# Designing an antibody Fv against a zinc-specific metallo-regulatory protein

The target is a zinc-specific metallo-regulatory protein from Bacillota: MTVEQALQLLKEKGYKYTGKREEMVRIFAQEKRYMSAREMLSRMQEEYPALSFDTVYRNLTLFTDLNIVEVTELGGERKYRFRCSMDEHHHHLICLSCGKTRHIRSCPLDGMFGQPDGFRITDHKFEIYGYCSDCEESHV

The starting Fv, with its heavy chain (HC) and light chain (LC) each numbered sequentially: VH: DVQLQESGPSLVKPSQTLSLTCSVTGDSVADDLWSWIRKFPGNRLEYMGYVDEDGDLFYNPSLKSRISITRDTSKNQYYLDLNSVTTEDTATYYCANTFKGYWGQGTLVTVSA VL: DIVLTQSPATLSVTPGNSVSLSCRASQSVFDGLHWYQQKSHESPRLLIKYVTELMSGIPSRFSGSGSGTDFTLSINSVETEDFGMYFCQQFSVSSTTFGGGTKLEIK

Modelled complex:
């Protein structure tokens, strides 16, 4: 997902352009990691000091519904990241400390199930959690 | 210091349009999300829709063909229009900012021939 | 549409005892779940937003928990002023709905 693709998808779905929506999308494109709604608010308040948490949360909900962002739970907290591609078959290594991600180039589950009779597989979840090298030094 | 006040008819005939006004004092209609909610006899709440600070709208899908929410930021008001009402639309109607917990007192609207 | 199912429909309790009210969503609403109280002849009052954030002026005997599809409102040591209707509300996937409510009444 690029910034331009995300803004075009919003437009195609009938949502108004706003500077706040563009800035949120640009932050996701820059960070390439899972972020909480509070982290997004903190980043947004650099340009929009009066921005409320409720506004950020509502737009994150919209972006999730439109598949602009992905959502997961890290440390009991909901986190969001920019969707890497329109292809739904992708997996990540996720740092439990900083939320940085690395793309896993192949699905380890490919071929395990084959083509089940009477069932069309549309999706699965497979993510690997740990600590990146920078954060591993902080954990004993 | 924030007050919301519903105004409009208390009696509407079937097939007509129900029109309500919410007057807001102590906060700006232009800068936040403002909602209409109704409570039916029997204590069931229904979220009808909202208009937000960017002018984006949400309408409950069960009402989408009949509902319209608009605002006038110069009067600091927002409005509900519900078309083609029936007796099943009899309810207490609230204007609200649900995220901040601001609610009007509610106005009972009866739909009757 | 996301359906919120509240249980029980009615809960009878002696003042001083603790209770838990359940709200179950038909699909994940993440942390976009809120709790309201409505007493007779009053407007709804927001108690908790985003599952756990207690609103200013709400007594600390109220607390919320849960995530995803299962949510709980807890009231420790119920007081006589707590009797009334309780509603959950979701605001997550470009929709907003209320649960059917739980009536908390004196036993």

Every structure and effect on binding described here comes from a computational assessment of the interface, not from measurement.

## The light chain at target Y57 and the surrounding loops

The first design makes the swap LC G32D, at a glycine whose backbone hydrogen-bonds to target Y57. It is predicted to destabilize the complex severely, so the starting Fv remains the working design. The variant cannot be placed reliably on the target, perhaps because this position has little room for a side chain.

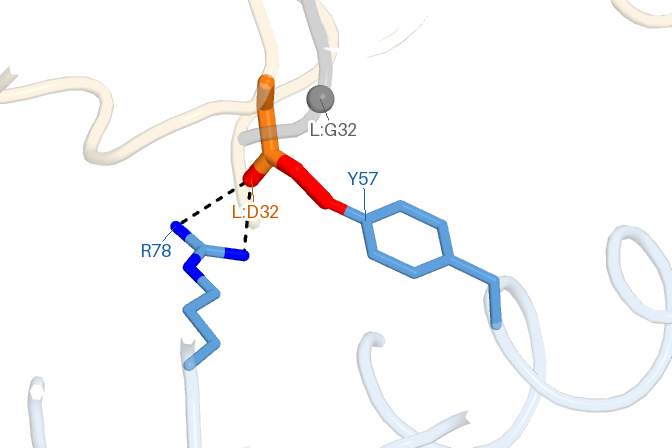
LC G32D near target Y57 and R78, with the old residue in gray, the new one in orange and target residues in blue. Each close-up shows one of several predicted models, with close polar atoms joined by dashes; the discussion ignores those that don't recur across predictions.

Next comes HC Y50F + HC D56T + LC V93P. HC Y50 grazes target R58, HC D56 forms a salt bridge with target R21, and LC V93 brushes target T61 and D65. The set is predicted to be tolerated without benefit and is not kept. HC F50 has no steady partner, HC T56 meets target Y15, and LC P93 meets target T61. HC D54 takes over the bridge to target R21, which may offset the lost charge.

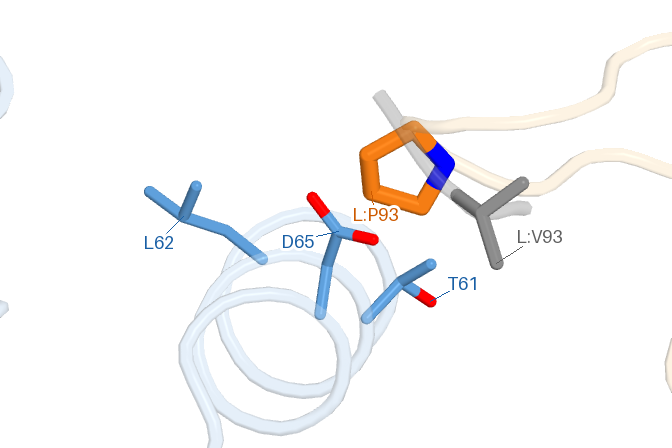
LC V93P beside target T61, L62 and D65.

HC G55H + LC G32M + LC Y50R replaces a glycine skimming target K16, the glycine bonded to target Y57, and a tyrosine that lies against target F53 and Y57 while hydrogen-bonding to target D54. The calculation strongly disfavors it. No dependable pose emerges; crowding at LC 32 and loss of the aromatic ring are both plausible causes.

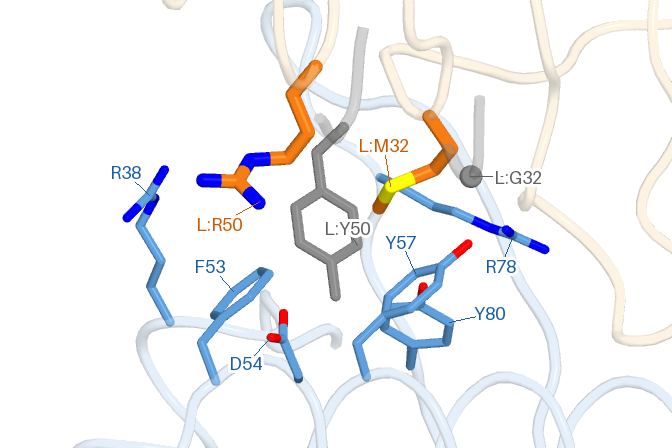
LC Y50R + LC G32M near target F53, D54, Y57 and R78.

In LC F30Y + LC Y50S + LC S94N, the same tyrosine changes along with LC F30, which touches target V71 and R78, and LC S94, which hydrogen-bonds to target D65. This design is predicted to bind much more weakly. Its placement is uncertain, though serine seems unlikely to cover the surface that tyrosine does.

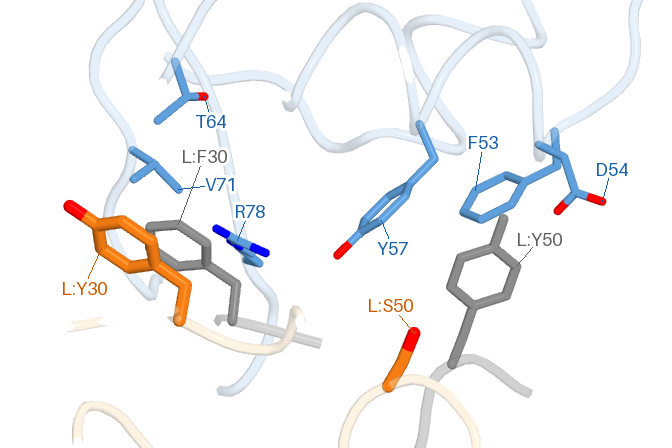
LC F30Y + LC Y50S near target F53, Y57, V71 and R78.

## CDR-L3 and the target helix around T61

LC F91V + LC S94V replaces a ring resting on target R58 and the serine bonded to target D65. The predicted effect is positive, and this becomes the working design. LC V91 only grazes target Y57 and T61, while LC V94 settles against target T61, L62 and D65, bonding to the last through its backbone. HC D56 also gains a hold on target K16. Better nonpolar coverage of the helix may explain the gain, but neither swap can be credited alone.

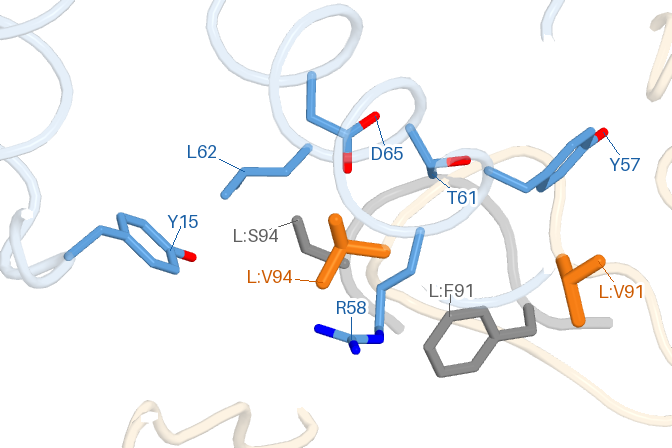
LC F91V + LC S94V beside target Y57, R58, T61, L62 and D65.

## The heavy chain around target R21 and R58

HC L57P changes a CDR-H2 leucine with no lasting target contact. The calculation disfavors it, so leucine stays. Proline makes no steady contact either, leaving the result unexplained by contacts; its rigid backbone may distort the loop.

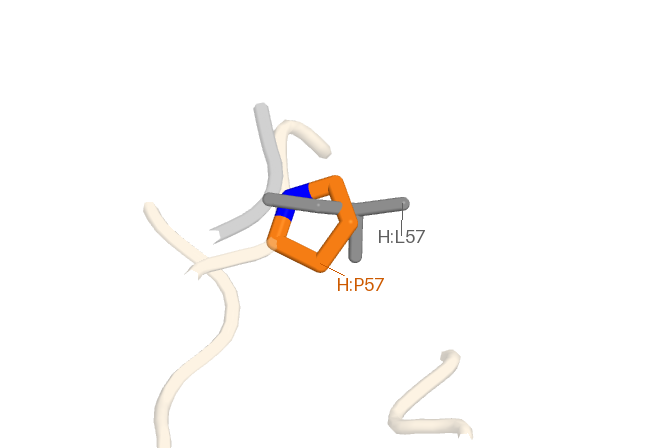
HC L57P, with no target residue close enough to draw.

In HC D54W + LC D31E + LC S95T, the outgoing residues respectively touch target T18, hydrogen-bond to target Y57 and brush target D65. The combination is predicted to stabilize the complex and is carried forward. HC W54 spreads across target T18, K20, R21, T55 and N59. LC E31 leans on target Y57 and bonds to the backbone of target R78, while LC T95 has no steady partner and LC G32 loses its backbone bond. The broad indole plausibly suits the long aliphatic stems of lysine and arginine, although its contribution is not isolated.

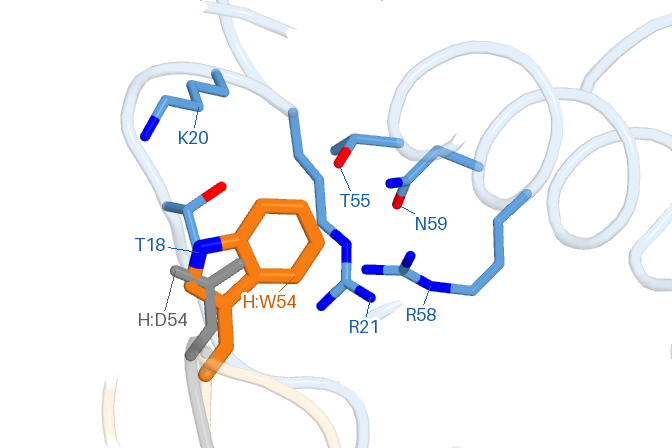
HC D54W among target T18, K20, R21, T55 and N59.

HC L33P alters a CDR-H1 leucine lying against target R58. This design is predicted to bind more tightly and becomes the working design. Proline keeps that contact while its neighbors rearrange: HC D52 moves its salt bridge from target R58 to R21, and HC F58 meets target Y15 and L62. The compact ring may let CDR-H2 sit more snugly.

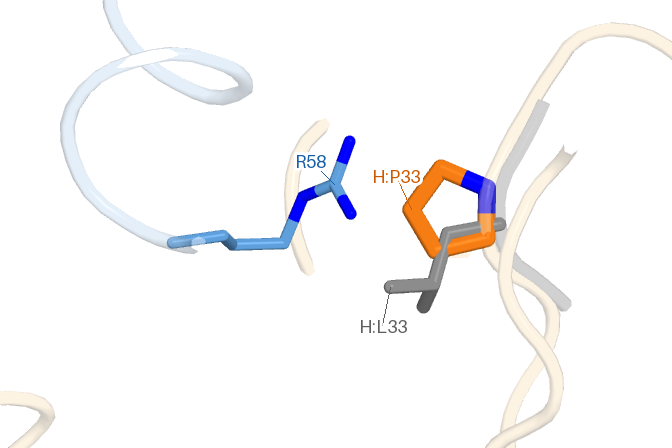
HC L33P against target R58.

## Where CDR-L3 meets the heavy chain

HC Y50I + LC S92G replaces a tyrosine that now rests on target R58 and a serine whose backbone bonds to target R78. The pair is predicted to be highly damaging and is dropped. Glycine preserves the backbone bond, but isoleucine makes no steady contact. HC F99 also loses target R58, and HC D56 loses packing and a salt bridge with target K16. Reduced aromatic support for the arginine or a more flexible CDR-L3 could be responsible.

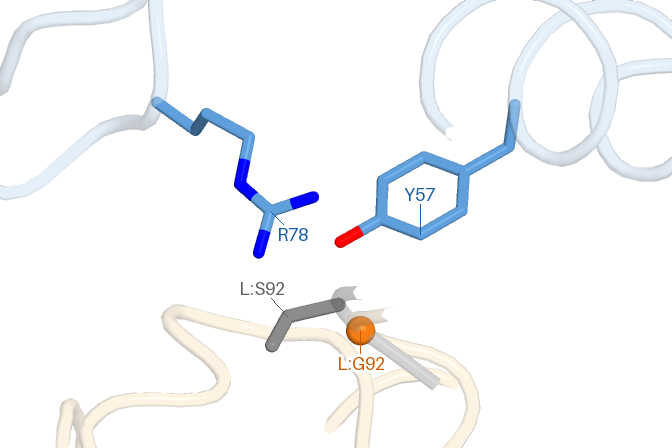
LC S92G near target Y57 and R78.

LC T96I changes a threonine with no regular partner on the target. The calculation favors it, and it joins the working design. Isoleucine has no steady target contact either, but LC V91 now presses on target Y57 and LC V94 loses its backbone bond to target D65. The benefit is probably indirect, perhaps through packing within the Fv.

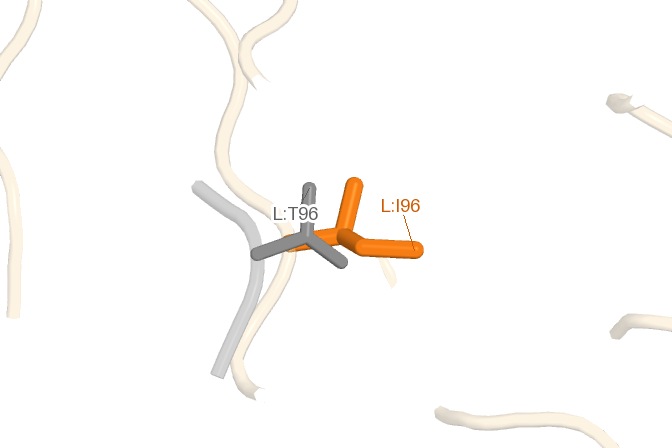
LC T96I, with no target residue near enough to show.

HC D56G + HC F99L + LC G32A spans both chains. HC D56 touches target Y15 and K16, bonds to the latter's backbone and pairs with target R21; HC F99 covers target D54 and R58; LC G32 skims target Y57. The predicted effect is strongly negative. HC G56 loses its grip, HC L99 retains only target D54, and LC A32 meets target Y57 as LC V91 leaves it. Any of these changes could contribute.

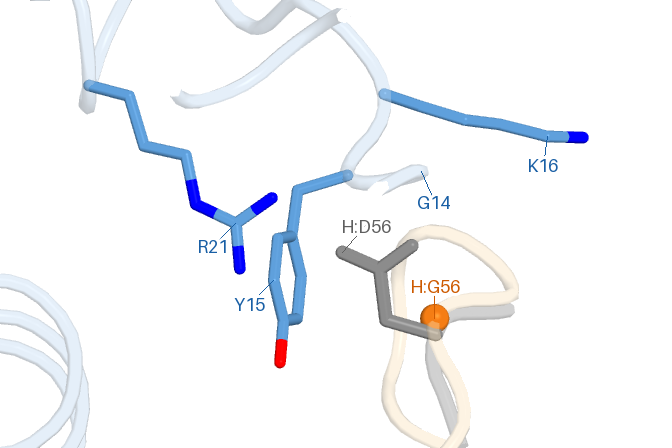
HC D56G beside target G14, Y15, K16 and R21.

HC P33Y + LC S92H + LC V94K changes the proline on target R58, the serine bonded to target R78 and the valine on target T61 and D65. It is predicted to destabilize the complex greatly, and no trustworthy pose results. Every new side chain is larger, so crowding is a reasonable guess.

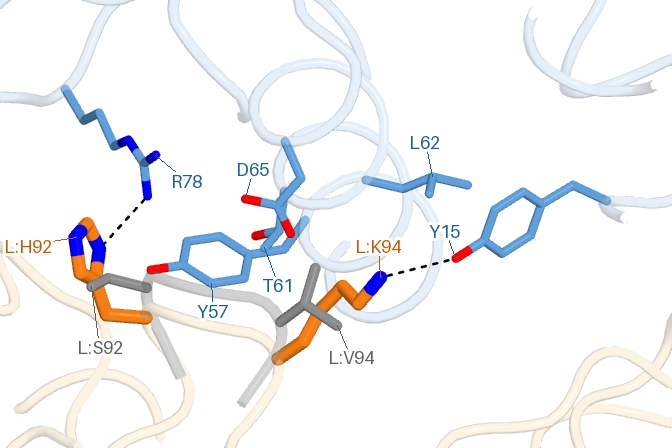
LC S92H + LC V94K near target T61, D65 and R78.

HC Y50F, now on its own, removes the hydroxyl from the tyrosine against target R58. The predicted effect is neutral, and the working design keeps tyrosine. Phenylalanine holds the same contact, suggesting that the ring matters more than its hydroxyl.

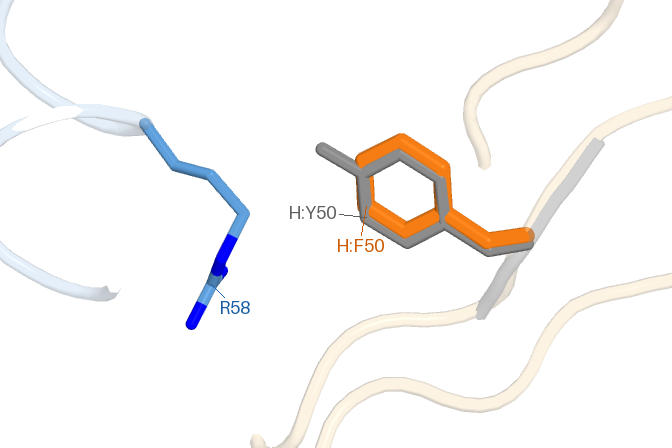
HC Y50F against target R58.

## Aromatic residues on the flanks of the interface

LC F30V + LC Y50S + LC V94I replaces the phenylalanine now on target E73 and R78, the tyrosine on target F53, D54 and Y57, and the valine on target T61 and D65. The calculation heavily disfavors it. Without a reliable pose the new contacts are unknown, but the loss of aromatic surface is a likely cost.

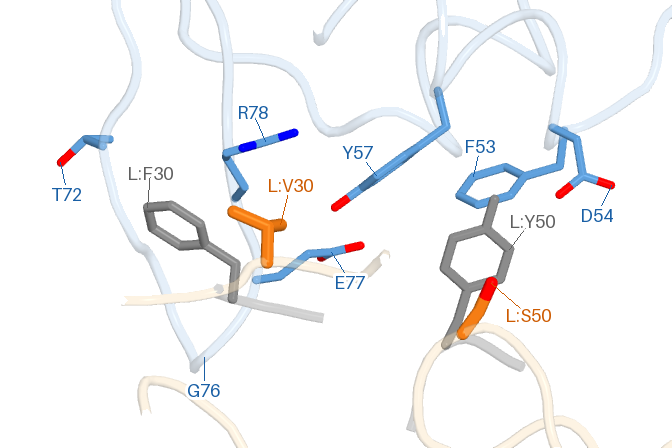
LC F30V + LC Y50S, laid onto the working design's pose, near target F53, D54, Y57 and R78.

In HC W54R + HC F58W + LC S92W, the outgoing tryptophan covers target T18, K20, R21 and N59, the phenylalanine touches target Y15 and L62, and the serine bonds to target R78. This design is predicted to bind far more weakly, and its position on the target is unresolved. Arginine may be repelled by target K20 and R21, and the new tryptophans may not fit.

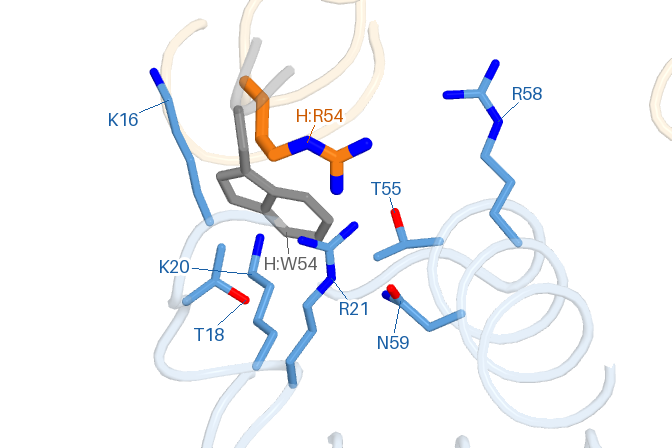
HC W54R among target T18, K20, R21 and N59.

HC E53A + LC S28Y + LC F30Y changes a glutamate paired with target R58, a serine grazing target E73 and the phenylalanine on target E73 and R78. The predicted effect is negative. Both tyrosines touch target E73, LC Y28 with a hydrogen bond, and LC Y30 keeps target R78. Alanine, however, gives up the salt bridge, and HC P33 and HC Y50 stop packing against target R58. These losses may outweigh the new hydrogen bonds, including those formed with target Y57 and R58.

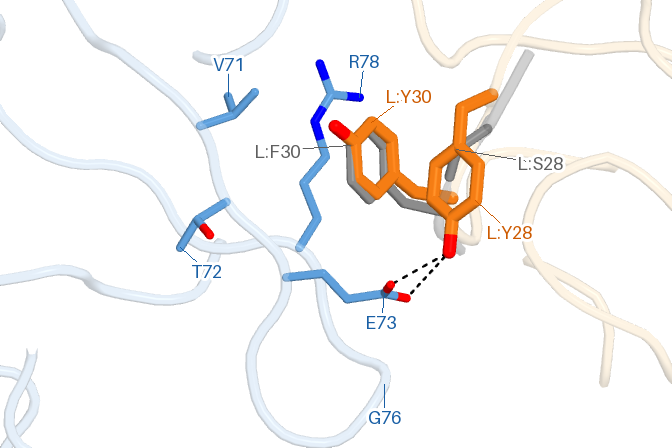
LC S28Y + LC F30Y near target V71, E73 and R78.

LC Y50A trims the tyrosine that lies on target F53 and Y57 and bonds to target D54. This swap alone is predicted to be severely damaging. Alanine has no steady target contact, and LC E31 also slips off target Y57. The tyrosine therefore appears to be an anchor, consistent with the designs carrying arginine or serine here.

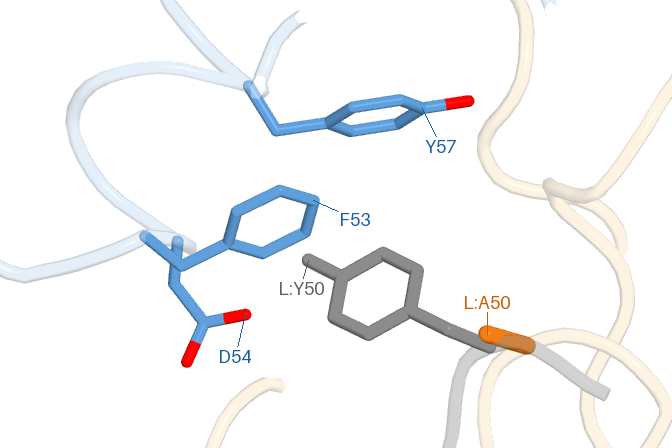
LC Y50A beside target F53, D54 and Y57.

## The whole interface

The best design overall carries HC L33P + HC D54W + LC D31E + LC F91V + LC S94V + LC S95T + LC T96I. It is predicted to bind much more tightly than the starting Fv, with a confidently modelled interface.

Its sequence: VH: DVQLQESGPSLVKPSQTLSLTCSVTGDSVADDPWSWIRKFPGNRLEYMGYVDEWGDLFYNPSLKSRISITRDTSKNQYYLDLNSVTTEDTATYYCANTFKGYWGQGTLVTVSA VL: DIVLTQSPATLSVTPGNSVSLSCRASQSVFEGLHWYQQKSHESPRLLIKYVTELMSGIPSRFSGSGSGTDFTLSINSVETEDFGMYFCQQVSVVTITFGGGTKLEIK

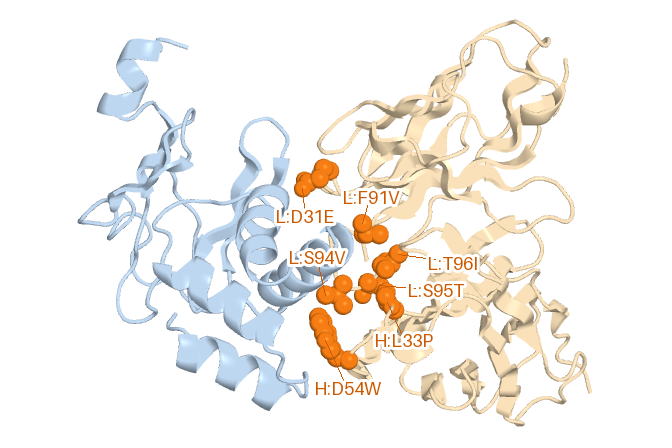
The final complex, with the target in pale blue, the binder in pale orange and side chains that differ from the start as orange spheres.

The predictions favor a tyrosine at LC 50 against target F53, D54 and Y57, with LC K49 supplying a salt bridge to that aspartate. Around target R58, they favor a compact proline at HC 33 and either tyrosine or phenylalanine at HC 50. Isoleucine at LC 96 is also favored, apparently as indirect support.

Other preferences rest on combined swaps or modelled contacts and are less certain. Target R58 seems to suit an acid at HC 53 and a ring at HC 99. The basic patch around target K16, K20 and R21 suits tryptophan at HC 54 between acids at HC 52 and 56, with HC F58 on nearby target Y15 and L62. On the light chain, the favored arrangement puts valines at LC 91 and 94 along the target helix, and LC F30, LC E31 and the backbone of LC S92 at target R78.

The predictions argue most directly against removing the LC Y50 ring or placing proline at HC 57. They also favor keeping glycine at LC 32 and, more tentatively, avoiding positive charge at HC 54 and bulky side chains at HC 33 or LC 92.